Researcher: The target is a reactive intermediate/imine deaminase from Bacillota: MKFLHSDKAPAAIGPYSQATSANKTIYVSGQLPIVDGELQTDIRKATKASLDNILHIIESEGGKVENIARVGVFMQDLSQFSDMNEVYAEFFGDHKPARSAVQVAALPKGAIIEIEAIAELD

The starting design is a 67-residue minibinder: SRLRRLVERRQERFYKRWRRVFGPLQEFVQKYPNSPEAKRVIAIQERLQDIKGRANKAFDARLEALQ

Where do they meet?

Modeller: Two binder helices lie against target loops, mainly the stretch from Asp7 to Tyr16, which offers exposed backbone and the nonpolar side chains of Ala11 and Ile13. A second target patch lies around Asp36. All structures and binding outcomes here come from predicting and scoring complexes, not from measurement.

Researcher: What does isoleucine in place of Val29 do in the binder's first helix?

Modeller: The variant is about level by the score. Both side chains rest against target Gly14, so the extra carbon seems to add little. The starting design remains the parent sequence, the one on which further changes are made.

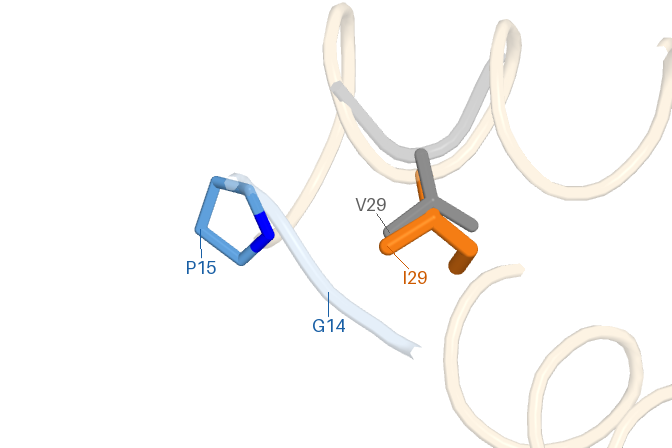
Isoleucine (orange) in place of Val29 (gray), with target Gly14 and Pro15 in blue. Each close-up shows one of several predicted models, with close polar atoms joined by dashes; only those that persist from model to model count as bonds in the text.

Researcher: And lysine in place of Tyr15, with asparagine in place of Lys57?

Modeller: That is far inferior by the score, with no reliable placement on the target. In the parent sequence, Tyr15 lies against target Asp7, while Lys57, on the second helix, touches target Asp36 and forms a salt bridge with Glu38. Losing the ring, the charge pair or both could be responsible.

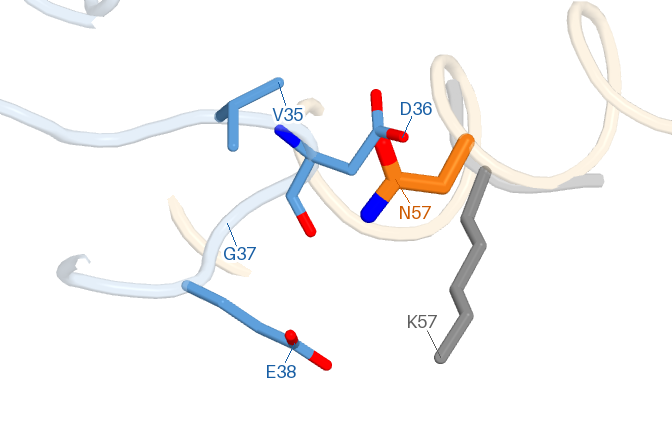
Asparagine in place of Lys57, overlaid on the parent's pose near target Asp36 and Glu38.

Researcher: What about tyrosine in place of Phe22?

Modeller: It is superior by the score and becomes the parent sequence. Phenylalanine at this first-helix position packs against target Ala11 and Ile13. Tyrosine keeps Ala11, gives up Ile13 and hydrogen bonds to the backbone of target Ala12. Its hydroxyl probably suits a loop whose backbone groups are available to a partner.

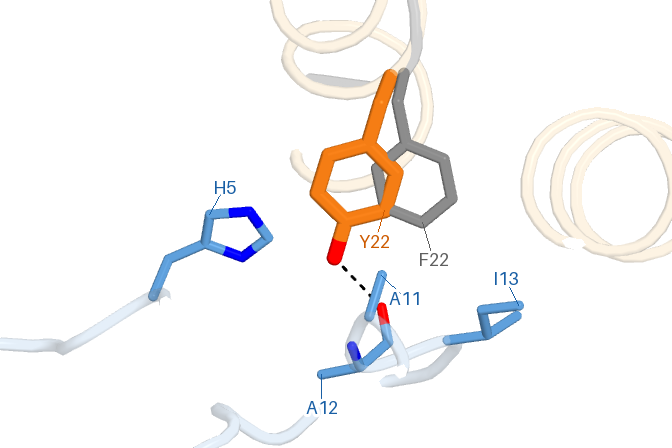
Tyrosine in place of Phe22, beside target Ala11, Ala12 and Ile13.

Researcher: How about histidine in place of Arg19, arginine in place of Lys52 and serine in place of Asn56?

Modeller: By the score this variant is far inferior, and its docking is uncertain. The parent's Arg19 forms a salt bridge with target Asp7, Lys52 hydrogen bonds to the target backbone at Asp7 and Ala9, and Asn56 only grazes the surface. A shorter, mostly neutral histidine may fail to keep the bridge, but the changes are not separated.

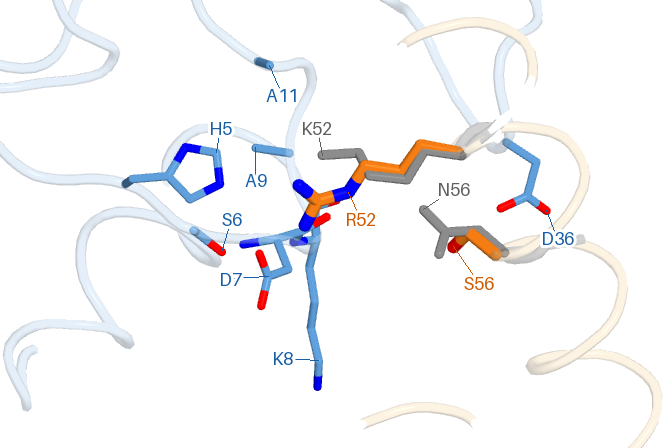
Arginine in place of Lys52 and serine in place of Asn56, overlaid on the parent's pose near target Asp7, Ala9 and Asp36.

Researcher: And histidine in place of Lys52, with arginine in place of Asn56?

Modeller: This too is far inferior by the score, and no dependable complex emerges. Histidine may not reach the target backbone that lysine bonds to, and arginine may crowd the space near target Asp7 and Asp36.

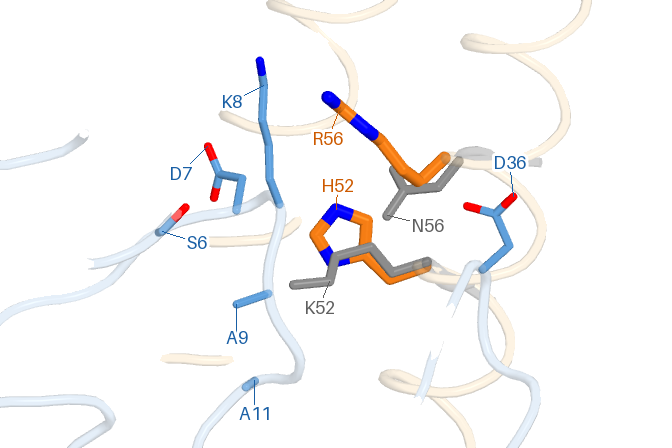
Histidine in place of Lys52 and arginine in place of Asn56, overlaid on the parent's pose near target Asp7, Ala9 and Asp36.

Researcher: Suppose isoleucine in place of Val29 comes with glutamate in place of Gln49?

Modeller: The pair is superior by the score, and both changes enter the parent sequence. Ile29 still meets target Gly14. On the second helix, Glu49 keeps glutamine's packing against target Pro10 and Ala11 and its bond to the Ala11 backbone, but loses Ile13. A carboxylate may accept that hydrogen bond more strongly. Isoleucine's earlier neutral result points toward glutamate, though no variant isolates it.

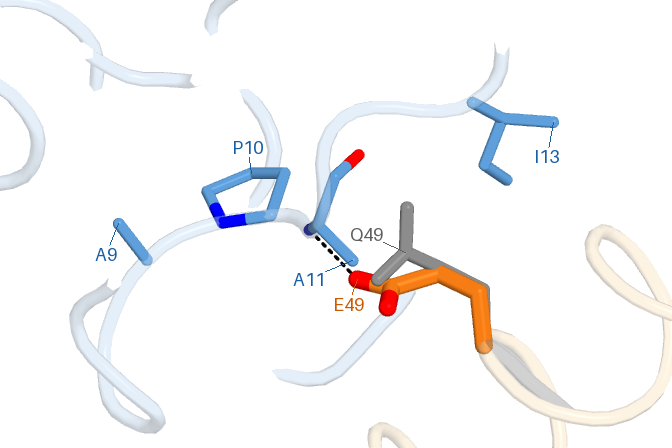
Glutamate in place of Gln49, beside target Pro10, Ala11 and Ile13.

Researcher: What does alanine in place of Gly53 do?

Modeller: It is inferior by the score and is not kept. Glycine, on the second helix, only brushes target Asp36 and Gly37, whereas alanine's methyl group packs against Asp36. An added contact need not be a gain, and the contacts do not explain this decline.

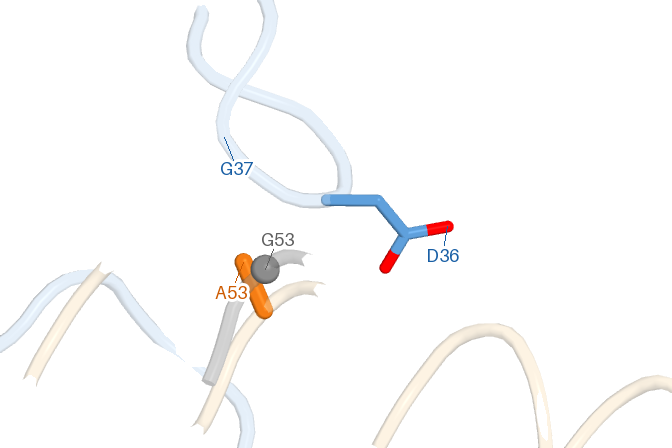
Alanine in place of Gly53, beside target Asp36 and Gly37.

Researcher: And glutamate in place of Ala43, with arginine in place of Lys52?

Modeller: The result is inferior by the score. Binder position 43 has no stable target contact either way, and arginine repeats lysine's bonds to the backbone of target Asp7 and Ala9. Binder Glu49 shifts from target Pro10 to Ile13, but nothing clearly assigns the loss to either change.

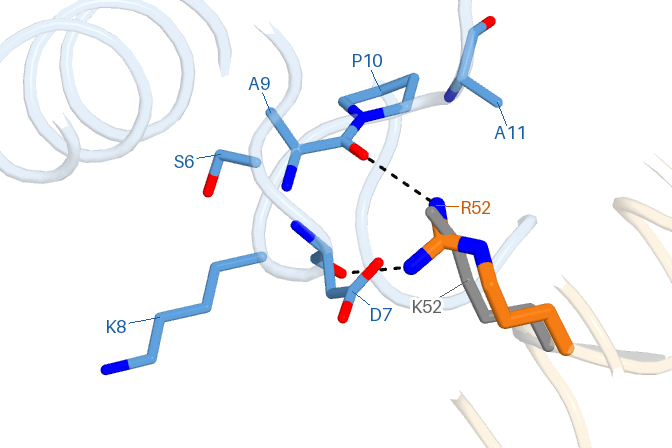
Arginine in place of Lys52, beside the target loop from Ser6 to Ala11.

Researcher: What of phenylalanine in place of Tyr15, alanine in place of Val41 and arginine in place of Lys52?

Modeller: Together they are far inferior by the score. Phe15 still lies against target Asp7, and binder position 41 makes no lasting contact before or after. Arg52 bonds to the target backbone at Asp7 but not Ala9. Elsewhere, binder Gln26 and Gln30 lose their bonds to the backbone of target Ala12 and Tyr16, respectively, and binder Ile42 leaves target Ile13. The fit along the loop may have shifted.

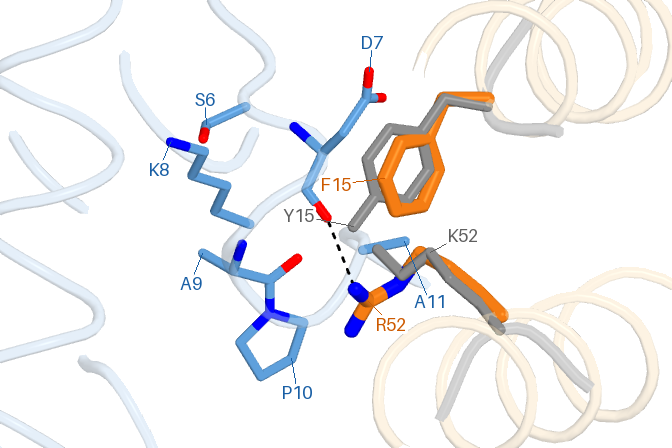
Arginine in place of Lys52 and phenylalanine in place of Tyr15, near target Asp7 and Ala9.

Researcher: And phenylalanine in place of Tyr15, arginine in place of Lys52 and alanine in place of Gly53?

Modeller: This combination is superior by the score and becomes the parent sequence. Phe15 keeps the contact with target Asp7. Arg52 bonds to the backbone of target Asp7 and Ala9 and also packs against Asp7, while Ala53 meets target Asp36. Binder Arg19 gains target His5, and binder Glu49 gains target Ile13.

The previous variant's losses at binder Gln26, Gln30 and Ile42 recur, so they cannot alone explain its decline. Since Ala53 by itself is inferior, these changes appear to depend on one another.

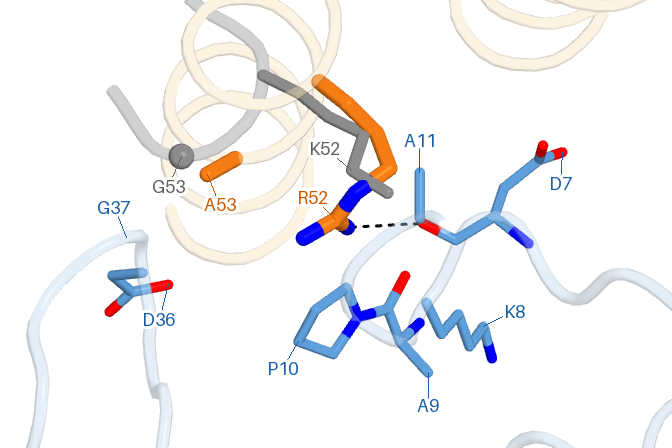
Arginine in place of Lys52 and alanine in place of Gly53, near target Asp7, Ala9 and Asp36.

Researcher: How does leucine in place of Phe15 fare with arginine in place of Glu49?

Modeller: It is far inferior by the score, without a trustworthy binding position. Leucine removes the ring beside target Asp7. Arginine puts a long, positive hydrogen bond donor where glutamate accepts a bond from the backbone of target Ala11. Either could disrupt the fit.

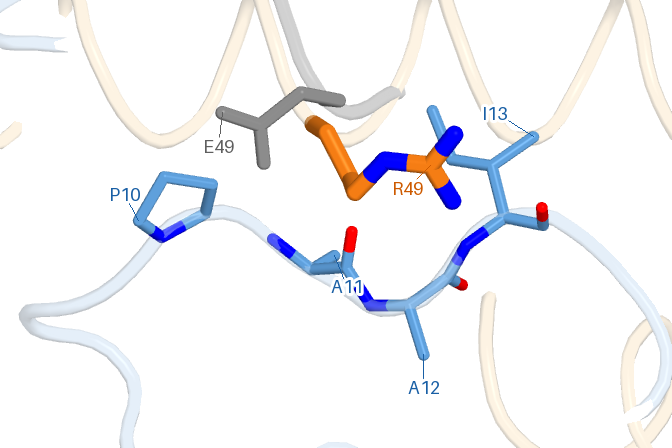
Arginine in place of Glu49, overlaid on the parent's pose near target Pro10 to Ile13.

Researcher: What about histidine in place of Tyr22, valine in place of Ile29 and glutamine in place of Glu49?

Modeller: The variant is far inferior by the score and cannot be placed with confidence. In the parent sequence, Ile29 touches target Gly14 and Pro15, while Glu49 and Tyr22 bond to target Ala11 and Ala12, respectively. Valine and glutamine both occur in earlier designs that dock, so suspicion falls on histidine, without proof from this variant.

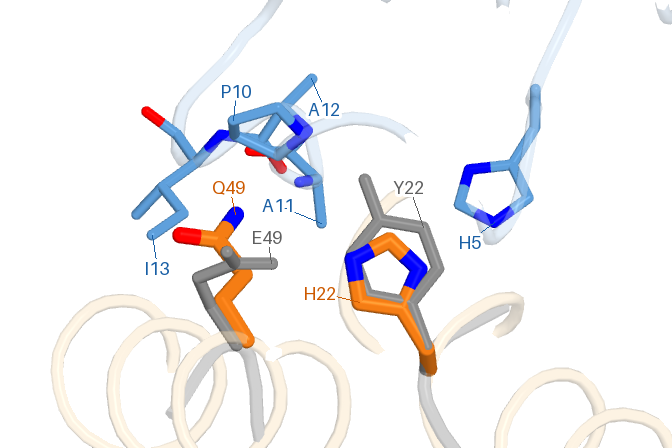
Glutamine in place of Glu49 and histidine in place of Tyr22, overlaid on the parent's pose near target Pro10 to Ile13.

Researcher: And tryptophan in place of Tyr22, glutamine in place of Glu49 and glutamine in place of Arg52?

Modeller: Again the outcome is far inferior by the score, with no settled arrangement. All three original residues hydrogen bond to the target backbone. Tryptophan is bulkier and lacks tyrosine's hydroxyl, and Gln52 removes a positive charge beside target Asp7, so several causes are plausible.

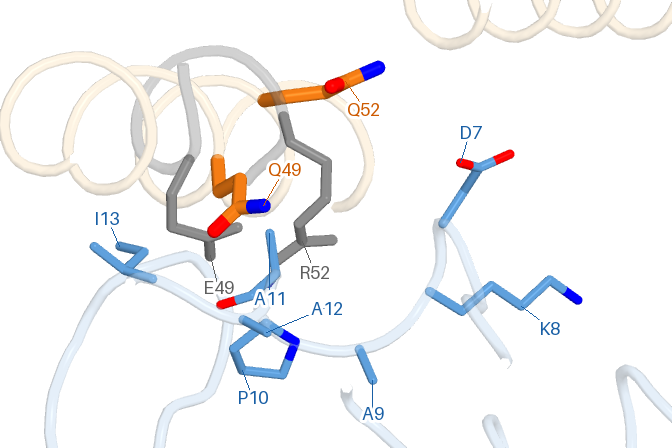
Glutamine in place of both Glu49 and Arg52, overlaid on the parent's pose near target Asp7 to Ile13.

Researcher: What happens with arginine in place of Phe15, phenylalanine in place of Trp18 and leucine in place of Gln45?

Modeller: By the score, that is far inferior. Arg15 and Leu45 keep the contacts with target Asp7 and Ile13, respectively. But where Trp18 covers target His5 and Ala11, the smaller Phe18 only skims Ala11. Binder Ile29 loses target Pro15, Glu49 loses target Ile13, and Arg52 loses its bond to target Ala9. These losses seem to outweigh new packing by binder Tyr22 and restored backbone bonds from binder Gln26 and Gln30.

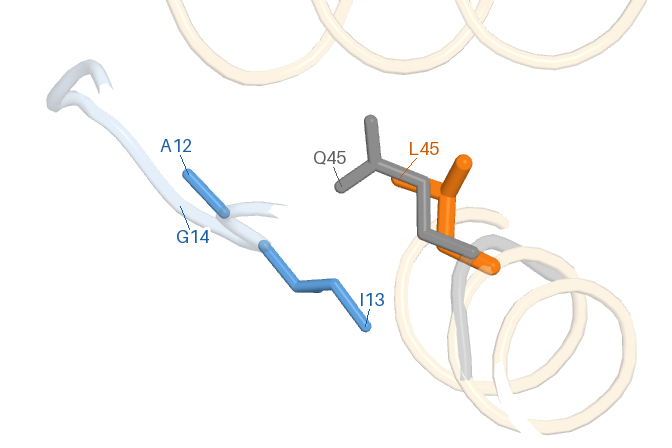
Leucine in place of Gln45, beside target Ala12, Ile13 and Gly14.

Researcher: What does phenylalanine in place of Tyr22 do alone?

Modeller: It is inferior by the score. The ring still rests on target Ala11, but the bond to the Ala12 backbone disappears. Since only the hydroxyl is removed, this supports the idea that its hydrogen bond contributes to predicted binding.

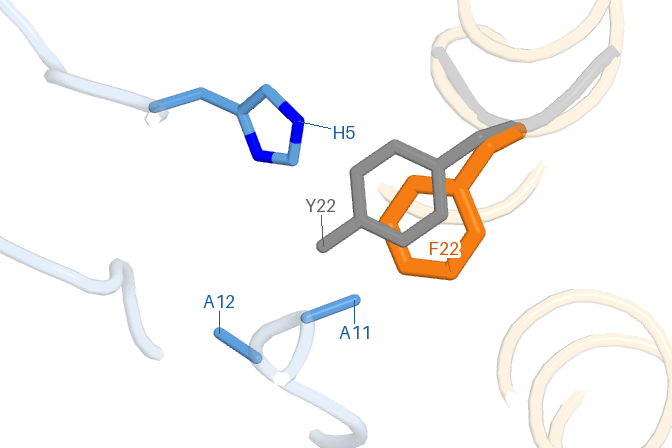
Phenylalanine in place of Tyr22, beside target His5, Ala11 and Ala12.

Researcher: And histidine in place of Tyr22 alone?

Modeller: That is far inferior by the score, and the prediction finds no convincing placement. The smaller, more polar ring probably neither covers target Ala11 as well nor reaches the Ala12 backbone. That would explain why it costs more than phenylalanine, which retains the packing.

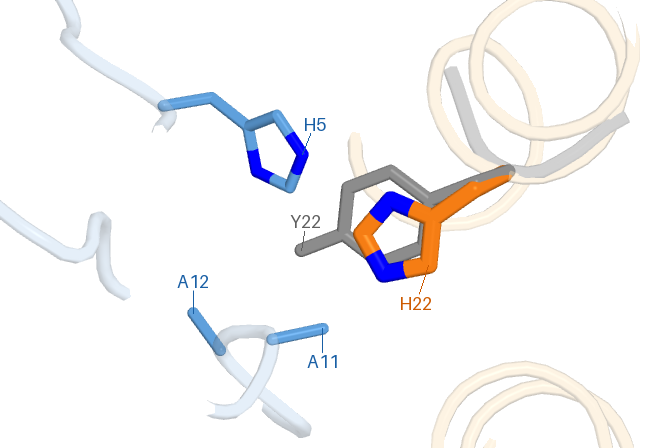
Histidine in place of Tyr22, overlaid on the parent's pose near target His5, Ala11 and Ala12.

Researcher: How about tyrosine in place of Arg19, isoleucine in place of Gln30 and valine in place of Arg52?

Modeller: This variant is far inferior by the score, with its position on the target unresolved. The parent's Gln30 is only marginally in contact, but Arg19 supplies the salt bridge to target Asp7, and Arg52 makes backbone bonds that valine's side chain cannot. Losing those arginines is a likely cause, though neither is isolated.

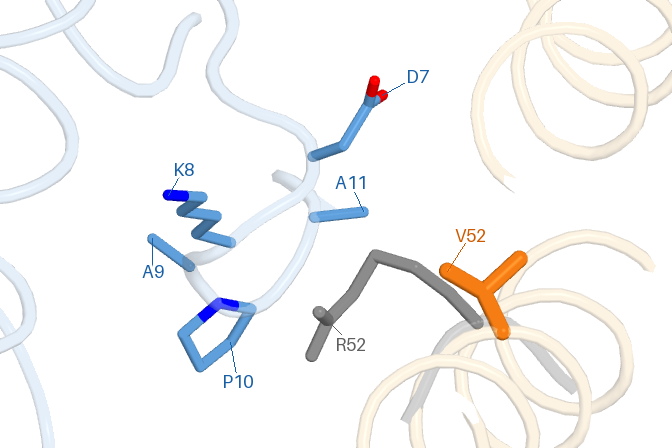
Valine in place of Arg52, overlaid on the parent's pose near target Asp7 to Ala11.

Researcher: Which design is best overall?

Modeller: The one carrying Phe15, Tyr22, Ile29, Glu49, Arg52 and Ala53. It is far superior to the start by the score, and its interface is predicted with confidence: SRLRRLVERRQERFFKRWRRVYGPLQEFIQKYPNSPEAKRVIAIQERLEDIRARANKAFDARLEALQ

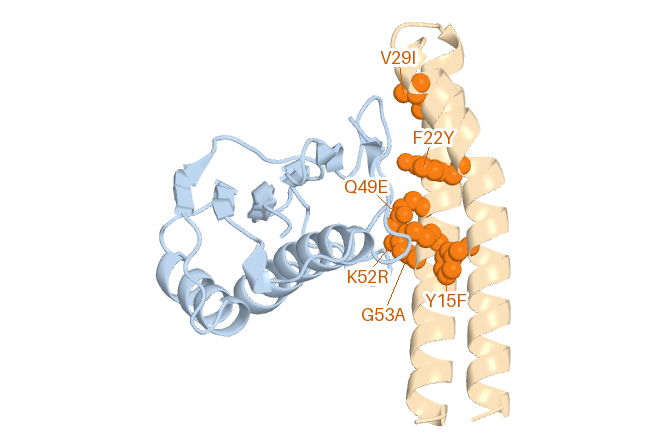
The whole final complex, with the target pale blue, the binder pale orange and side chains that differ from the start as orange spheres.

Researcher: So what does this target want from a binder?

Modeller: The predictions favor side chains that hydrogen bond to its loop backbone while packing against the loop. The clearest case is tyrosine at binder position 22, with its ring on target Ala11 and its hydroxyl reaching Ala12. Alongside it, Glu49 bonds to target Ala11, Gln26 to target Gly14 and Tyr16, and a long, positive side chain at 52 to target Asp7 and Ala9.

Around target Asp7, the favored designs also keep Arg19 for the salt bridge and an aromatic ring at binder position 15. Further packing comes from Trp18 on target His5 and Ala11, Gln45 and Glu46 on target Ile13, Ile29 and Pro33 on target Pro15, and Ala53 and Lys57 on target Asp36. Phe15, Arg52 and Ala53 are favored as a set, with no evidence that any helps alone.

The predictions argue against phenylalanine and especially histidine at binder position 22. Less certainly, because the changes come in groups, they argue against shorter side chains at 52, arginine at 49, a smaller ring at 18, and losing the ring at 15 or the positive charge at 19 or 57.